Scientist: The target is a bacterial DUF190 domain-containing protein, and the binder is a nanobody, numbered sequentially along its chain.

Target: MAIKATFFLPQRDNDGRDLTSEINAVQEECFVAFGGWTLMGYFKGVWRMESGVRQTDVSAVYMVILEEVDLPLLEAILKRFKAKTTQEAIFLEVVQNVDIRFL

Starting nanobody: QVQLVETGGGLVQPGGSLRLSCTASGFPVKKSPLTWYRQAPGKQRELVAVIIPDEDTINYTDSVRGRFTISRDNTKNMVYLQMNSLKPEDTAVYYCNVAPRSSWGQGTQVTVSS

Structure prediction before any mutation:
């Protein structure tokens, strides 16, 4: 059963460090695991950190299509990204029961 | 070319332990996401554990978290699933695989019964 997943990866960490290499690793792993990914765009976001500080970031928004049974694999990939950063959370949206067709 | 062979299943009492082994050939386990799936009678196959390369980041389905441990041995090109505190609900055929998924092997039967 195919599902659609959407996730946000900030371009810079909370301390300003560039996350290009960490994002590239997510891209490559998604290509290997699911056959591809779509960069949907870049979005500016504002978040309240646990400290109460306002954090503004620009995130790359990705979409992947995967088998529902493999969702824990995508979660592991995103956990690895989080573990290499100071991010408190990684946004992941999952849409299940979709009719996905390739023509 | 890619081959994965599961071993180590058996009959065990509730609360017992088993260690499953997966022998991989045709690719190095150190560079690939590796998975364990299970399929209970009449149910869909489900992923129970995954380990991904470089950092060995691990994820489990909630029903096995804290009881099962996935690991790998890069020199022997093997993947393991240590299953502790086994329950009747863990009864299934267990399969290992790689991402992207290759053909399913025969799997190894785990039966948890009193």
């Amino acid at each position: 059963m195919a599902i659609k997943a959407t996730f946000f990866l900030p371009q810079r960490d909370n301390d300003g460090r560039d996350l290009t290499s960490e994002i590239n690793a997510v891209q490559e792993e998604c290509f290997v695991a699911f056959g591809g990914w779509t960069l949907m765009g870049y979005f500016k976001g504002v978040w309240r950190m646990e400290s109460g500080v306002r954090q503004t970031d620009v995130s790359a928004v990705y979409m992947v299509i995967l088998e529902e049974v493999d969702l824990p694999l995508l979660e592991a990939i995103l956990k690895r990204f989080k573990a290499k950063t100071t991010q408190e959370a990684i946004f992941l949206e999952v849409v299940q029961n979709v009719d996905i067709r390739f023509l | 070319q890619v081959q994965l062979v599961e071993t180590g299943g058996g009959l065990v009492q509730p609360g017992g332990s088993l260690r499953l082994s997966c022998t991989a050939s045709g690719f190095p386990v150190k560079k690939s996401p590796l998975t364990w799936y299970r399929q209970a009678p009449g149910k869909q196959r489900e992923l129970v554990a995954v380990i991904i390369p470089d950092e060995d980041t691990i994820n489990y389905t909630d029903s096995v978290r804290g009881r099962f441990t996935i690991s790998r041995d890069n020199t022997k090109n093997m993947v393991y699933l240590q299953m502790n505190s086994l329950k009747p609900e863990d009864t299934a055929v267990y399969y290992c695989n790689v991402a992207p998924r290759s053909s399913w092997g025969q799997g190894t039967q785990v039966t948890v019964s009193s």

How does it sit?

Colleague: Against a largely helical surface. The structures and effects here all come from computation, not experiment. CDR2 covers target L73, A76, I77 and R80, while P33 in CDR1 meets target E29. CDR3 touches target V32 and A33, and its R101 forms a salt bridge with target D70. Framework Y37 hydrogen-bonds to that same aspartate, and framework L47 rests on target V69 and P72.

Scientist: What does P100R do in CDR3?

Colleague: It is predicted to weaken binding. The proline lies against target V32, and with arginine there is no reliable pose to inspect. We keep the starting sequence as the working design.

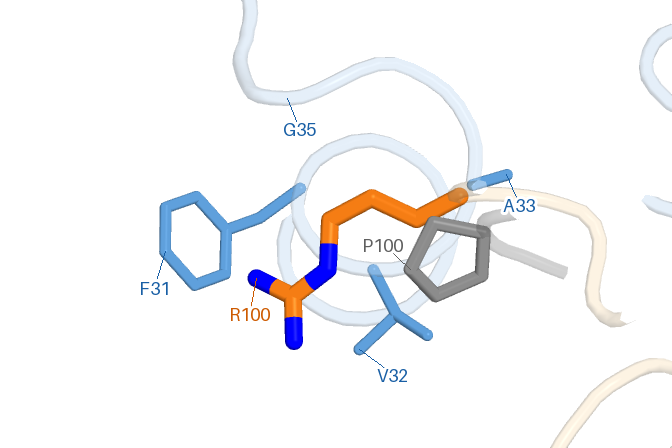
P100R near target V32 and A33, with the old side chain gray, the new one orange and target residues blue. The close-ups each come from a single predicted structure, whose polar contacts are dashed; the description keeps to bonds found in a majority of the models.

Scientist: How about P33G/V50Y/T57W/P100G?

Colleague: That mutant is expected to be a weaker binder, and its placement is uncertain. Two glycines replace prolines touching target E29 and V32, while large rings arrive where V50 meets target L73 and T57 meets target A76, K79 and R80. Looser loops or crowding could be responsible, but the substitutions cannot be separated.

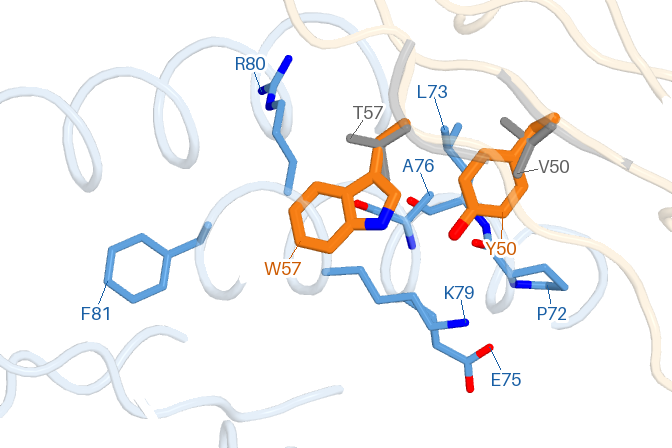
T57W and V50Y laid onto the earlier design's pose, near target L73, A76, K79 and R80.

Scientist: And P33I by itself?

Colleague: It is predicted to strengthen binding greatly. Isoleucine touches target E29, just as proline does. Elsewhere, binder T57 loses target A76 and K79, and binder N59 loses a hydrogen bond to target E75, so the contacts don't explain the gain. The branched hydrophobic side chain may simply fit better. P33I enters the working design.

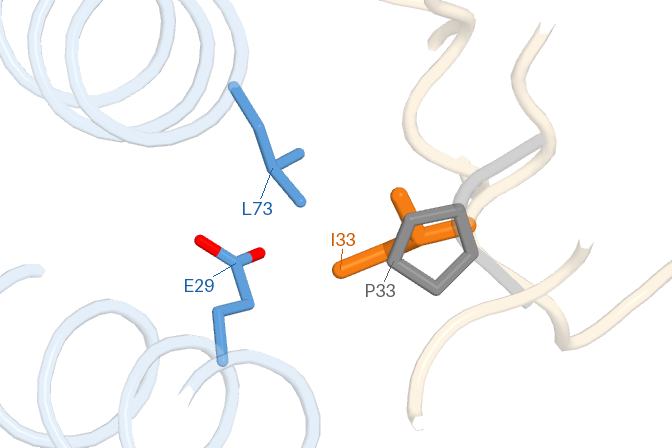
P33I beside target E29 and L73.

Scientist: What happens with E55G in CDR2?

Colleague: The prediction is neutral. The glutamate only grazes target K84, and glycine makes no lasting contact. Binder D54 gains a salt bridge to that lysine and binder T57 regains target K79, which may offset any loss. E55 stays.

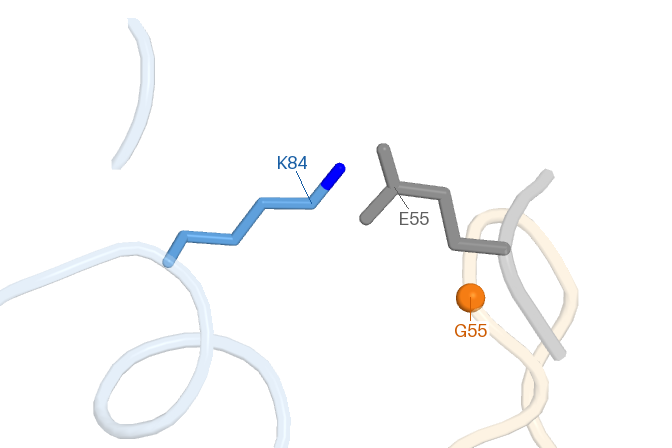
E55G near target K84.

Scientist: What about V29I/I52L/A99N/P100R?

Colleague: Together they are predicted to be beneficial, and all four are carried forward. Binder position 29 makes no steady contact either way, and L52 keeps the isoleucine's partners, target A76, I77 and R80. In CDR3, N99 shifts from target A33 to V32. R100 leaves target V32 for A33 and D70, taking over the salt bridge from binder R101.

No one substitution can claim the gain. Since P100R alone is predicted to be harmful in the starting sequence, its effect seems to depend on the surrounding residues.

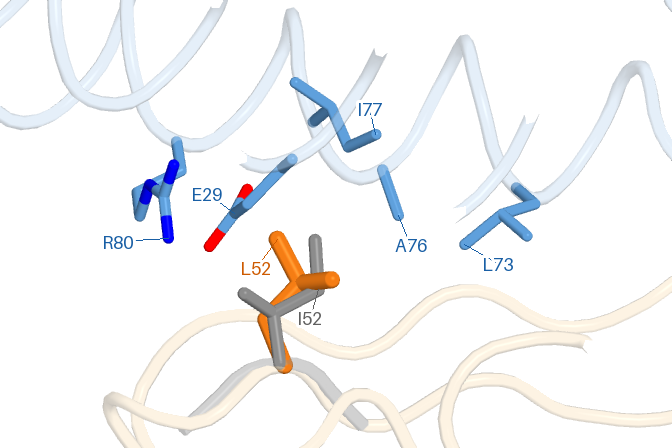
I52L among target E29, L73, A76, I77 and R80.

Scientist: How does I33Y/D54Y/N59D/R100N fare?

Colleague: It is predicted to be very harmful, with no trustworthy pose. It removes the charges behind two salt bridges, binder D54 to target K84 and binder R100 to target D70. It also puts a bulky ring where I33 meets target E29 and L73, and changes N59, which hydrogen-bonds to the backbone of target P72. Any of these could contribute.

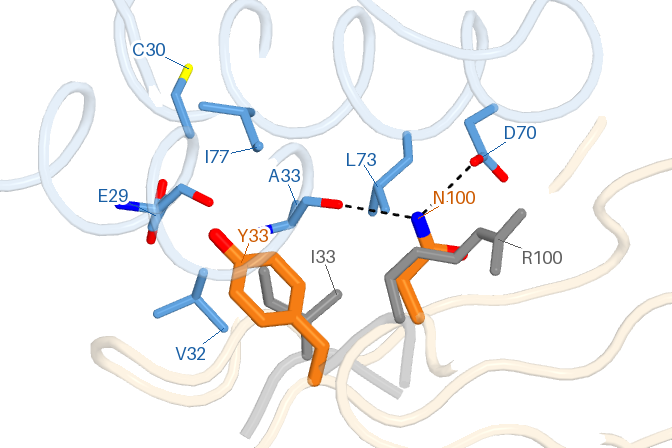
I33Y and R100N near target E29, A33, D70 and L73.

Scientist: What if CDR3 gets N99W?

Colleague: Binding is predicted to weaken sharply. The asparagine sits against target V32, whereas the tryptophan mutant has no well-defined placement. The large indole probably needs more room than this spot offers.

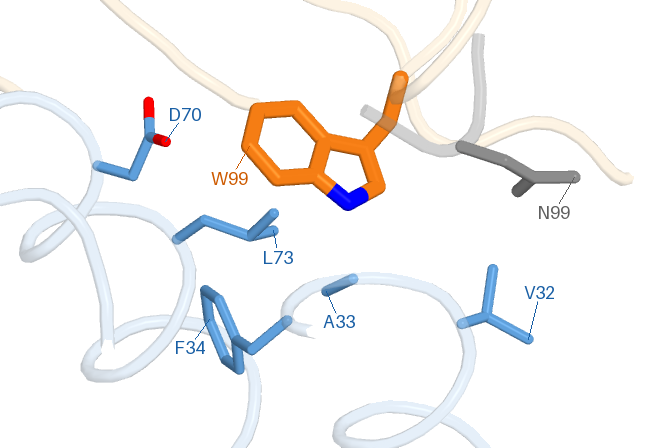
N99W near target V32, A33, F34 and L73.

Scientist: And I33R/V50E/D54N/N59D?

Colleague: This is expected to be a much weaker binder, again without a dependable pose. Binder I33 and V50 both touch target L73, and charges beside that hydrophobic residue would be costly to strip of water. D54N also removes the charge that pairs with target K84, and N59D adds one beside target A76. Their individual effects are unresolved.

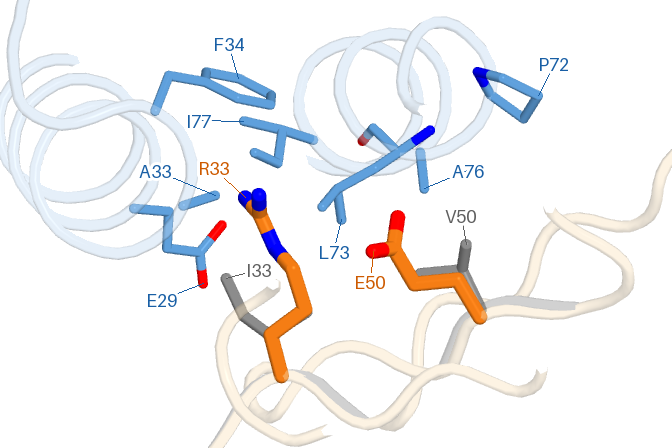
I33R and V50E laid onto the earlier design's pose, near target E29, L73 and A76.

Scientist: What does P53L do in CDR2?

Colleague: It is predicted to strengthen binding. Proline only brushes target E29 and R80, but leucine lies against target E28, E29 and V32 and makes a backbone hydrogen bond to E29. Unlike proline, it has a backbone NH to donate, and its side chain can cover the valine and the glutamates' nonpolar stems, both plausible sources of the gain.

The neighbors adjust too. Binder I33 trades target L73 for A33, binder L47 picks up that L73, and binder L52 reaches target E29, while binder N59 loses its hydrogen bond to target P72. L53 joins the working design.

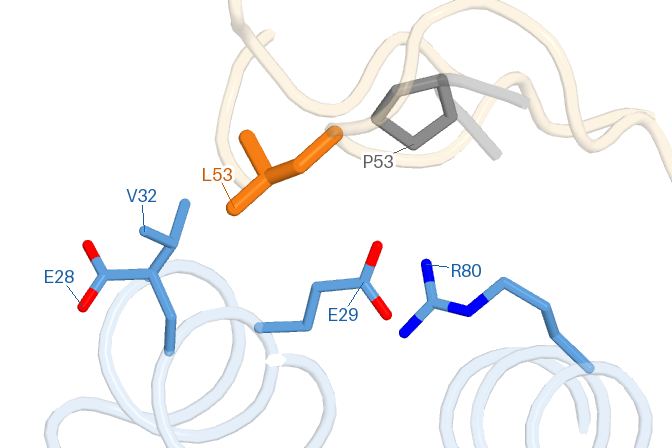
P53L with target E28, E29, V32 and R80.

Scientist: What about reverting the residue next door, with L52I?

Colleague: That is predicted to be strongly deleterious. Isoleucine keeps target E29, I77 and R80 and adds A76, and binder D56 gains a salt bridge to target R80. However, binder L53 loses target E28, V32 and its backbone hydrogen bond. Isoleucine branches closer to the backbone, which may shift the loop and unseat its neighbor.

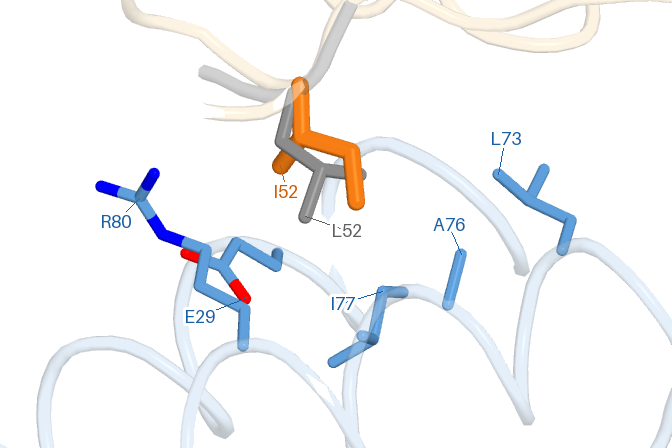
L52I among target E29, A76, I77 and R80.

Scientist: And L52S?

Colleague: A large loss of binding is predicted, and the pose becomes uncertain. A small polar serine presumably cannot fill the space leucine occupies between target E29, I77 and R80. We keep L52.

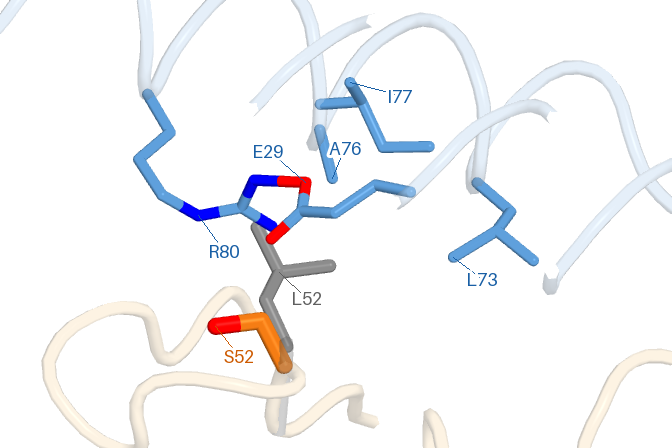
L52S near target E29, I77 and R80.

Scientist: How does N99L fare in CDR3?

Colleague: It is expected to be a far weaker binder. Leucine contacts target L73 in place of V32, and binder R100 loses both its packing and its salt bridge with target D70. The new hydrophobic contact seems to come at the expense of the arginine's position.

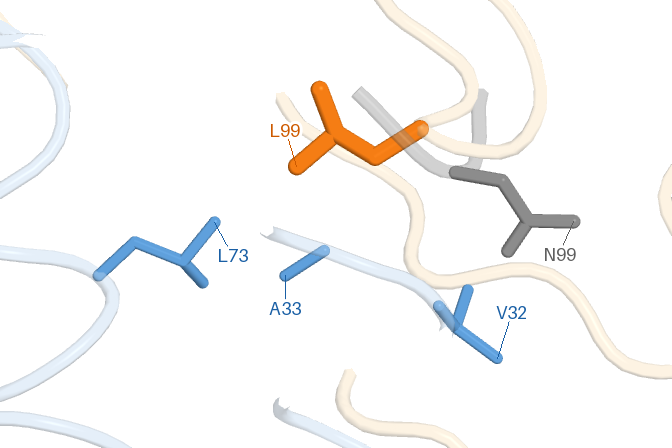
N99L near target V32, A33 and L73.

Scientist: What is the effect of N59P?

Colleague: The prediction is that it is harmful. Asparagine rests on target A76, while proline makes no steady contact. Binder D54 also ends up near target E29, bringing two negative charges together. Proline's rigid backbone may be distorting CDR2, and N59 stays.

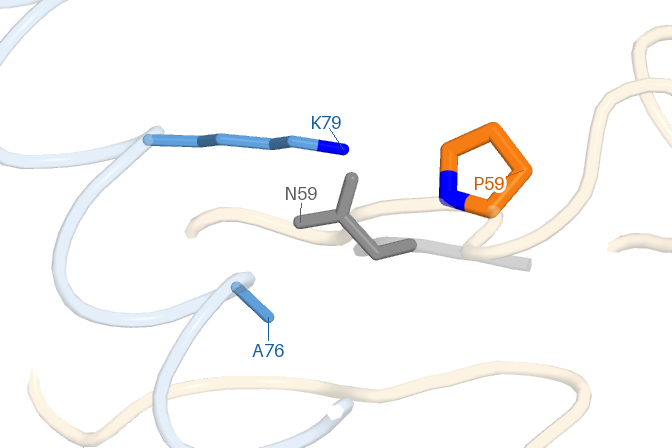
N59P near target A76 and K79.

Scientist: What about K31N in CDR1?

Colleague: It is predicted to be harmless but no help. Neither residue has a persistent contact with the target, which likely explains the indifference. The working design keeps its lysine.

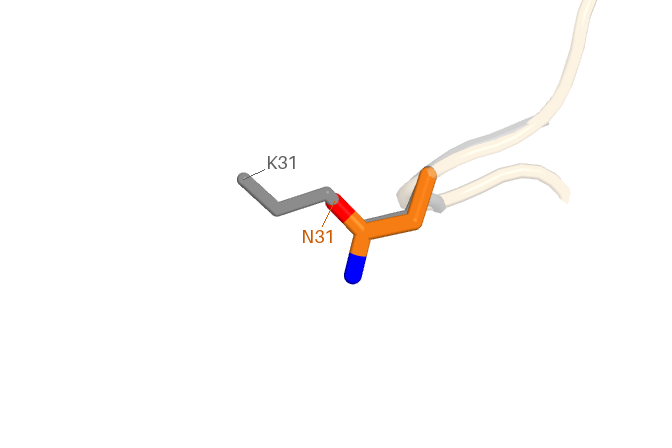
K31N, with no target residue close enough to be drawn.

Scientist: And R100F?

Colleague: That substitution is predicted to weaken binding severely. Arginine lies against target A33 and D70 and pairs with the aspartate's charge. Phenylalanine offers only a hydrogen bond between its backbone and that of target V32, apparently a poor exchange.

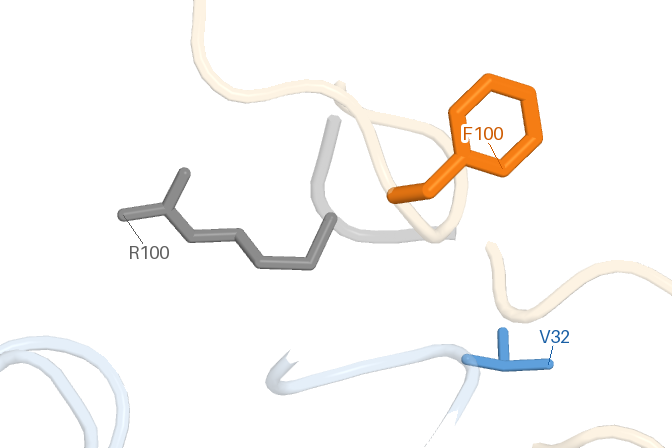
R100F by target V32, with the old binder laid onto the new pose.

Scientist: What happens with I33Y/L52V/L53R/T57V?

Colleague: The combination is predicted to be highly deleterious, with no credible placement. It changes I33 and L53, which both cover target E29 and V32, shortens L52 beside target I77, and removes the hydroxyl of T57 beside target R80. Disrupted packing is a reasonable guess, though no single substitution can be blamed.

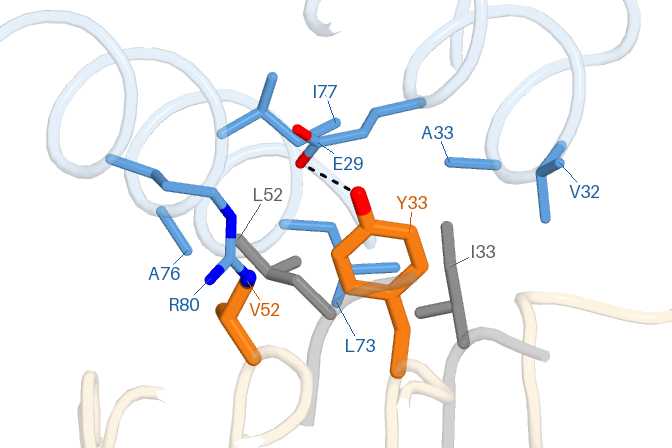
I33Y and L52V near target E29, V32, A33, I77 and R80.

Scientist: How about N59Y?

Colleague: It is predicted to be neutral. Tyrosine keeps target A76, adds K79 and R80, and hydrogen-bonds to the backbone of that arginine. Meanwhile, binder I33 loses target A33. The extra contacts bring no clear net gain, so the asparagine remains.

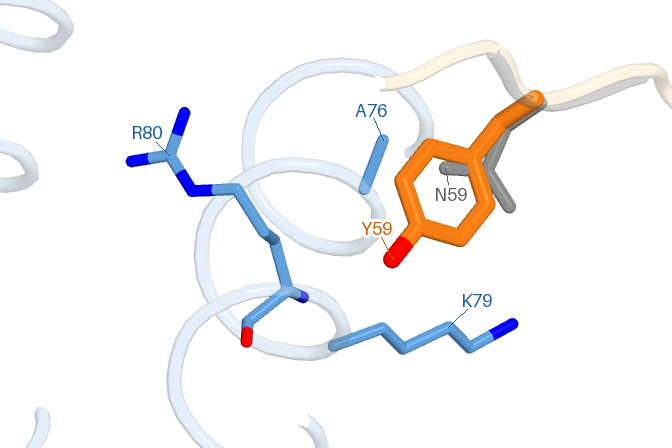
N59Y beside target A76, K79 and R80.

Scientist: And L53Y?

Colleague: Much weaker binding is predicted. Tyrosine retains only target E29, giving up E28, V32 and the backbone hydrogen bond. Binder I33 also loses target A33, and binder L47 loses target P72. The ring seems unable to settle where leucine does, and its effect spreads across the interface.

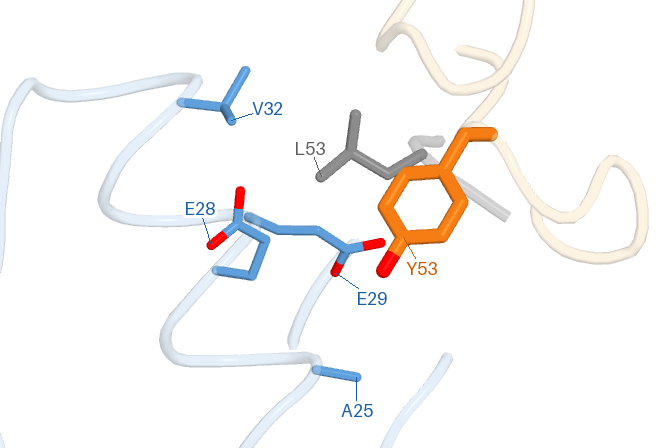
L53Y near target A25, E28, E29 and V32.

Scientist: Which design comes out best overall?

Colleague: The one carrying V29I/P33I/I52L/P53L/A99N/P100R. It is expected to be a much stronger binder than the starting nanobody, and its modelled interface is confident.

Its sequence is: QVQLVETGGGLVQPGGSLRLSCTASGFPIKKSILTWYRQAPGKQRELVAVILLDEDTINYTDSVRGRFTISRDNTKNMVYLQMNSLKPEDTAVYYCNVNRRSSWGQGTQVTVSS

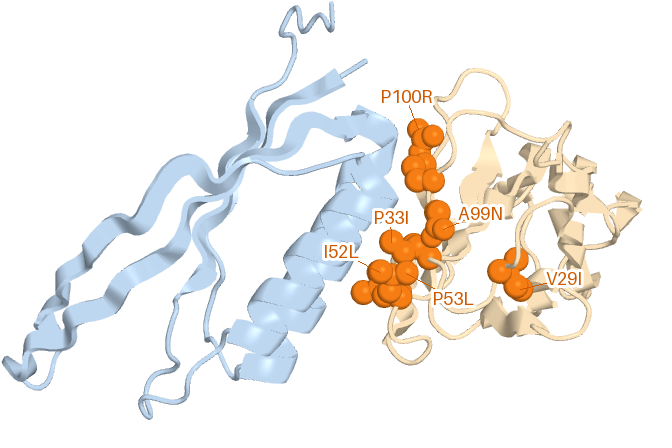
The whole final complex, with the target pale blue, the binder pale orange and side chains that differ from the start as orange spheres.

Scientist: So what does this target want from a binder?

Colleague: The predictions favor medium-sized aliphatic side chains on its helices: binder I33 against target E29, V32 and A33, binder L52 against target E29, I77 and R80, and binder L53 against target E28, E29 and V32, with its backbone hydrogen bond intact. In CDR3 they favor a compact N99 beside an R100 that pairs with target D70.

Around these, the modelled interface keeps binder Y37 hydrogen-bonded to target D70, binder L47 and V50 on target L73, and binder D54 paired with target R80. Binder positions 31 and 55 tolerate the substitutions tried, and 59 accepts tyrosine but not proline.

In this setting, the predictions argue against isoleucine or serine at binder position 52, tyrosine at 53, leucine or tryptophan at 99, and giving up the arginine at 100. They also suggest that a new contact is worth little if it displaces L53 or R100.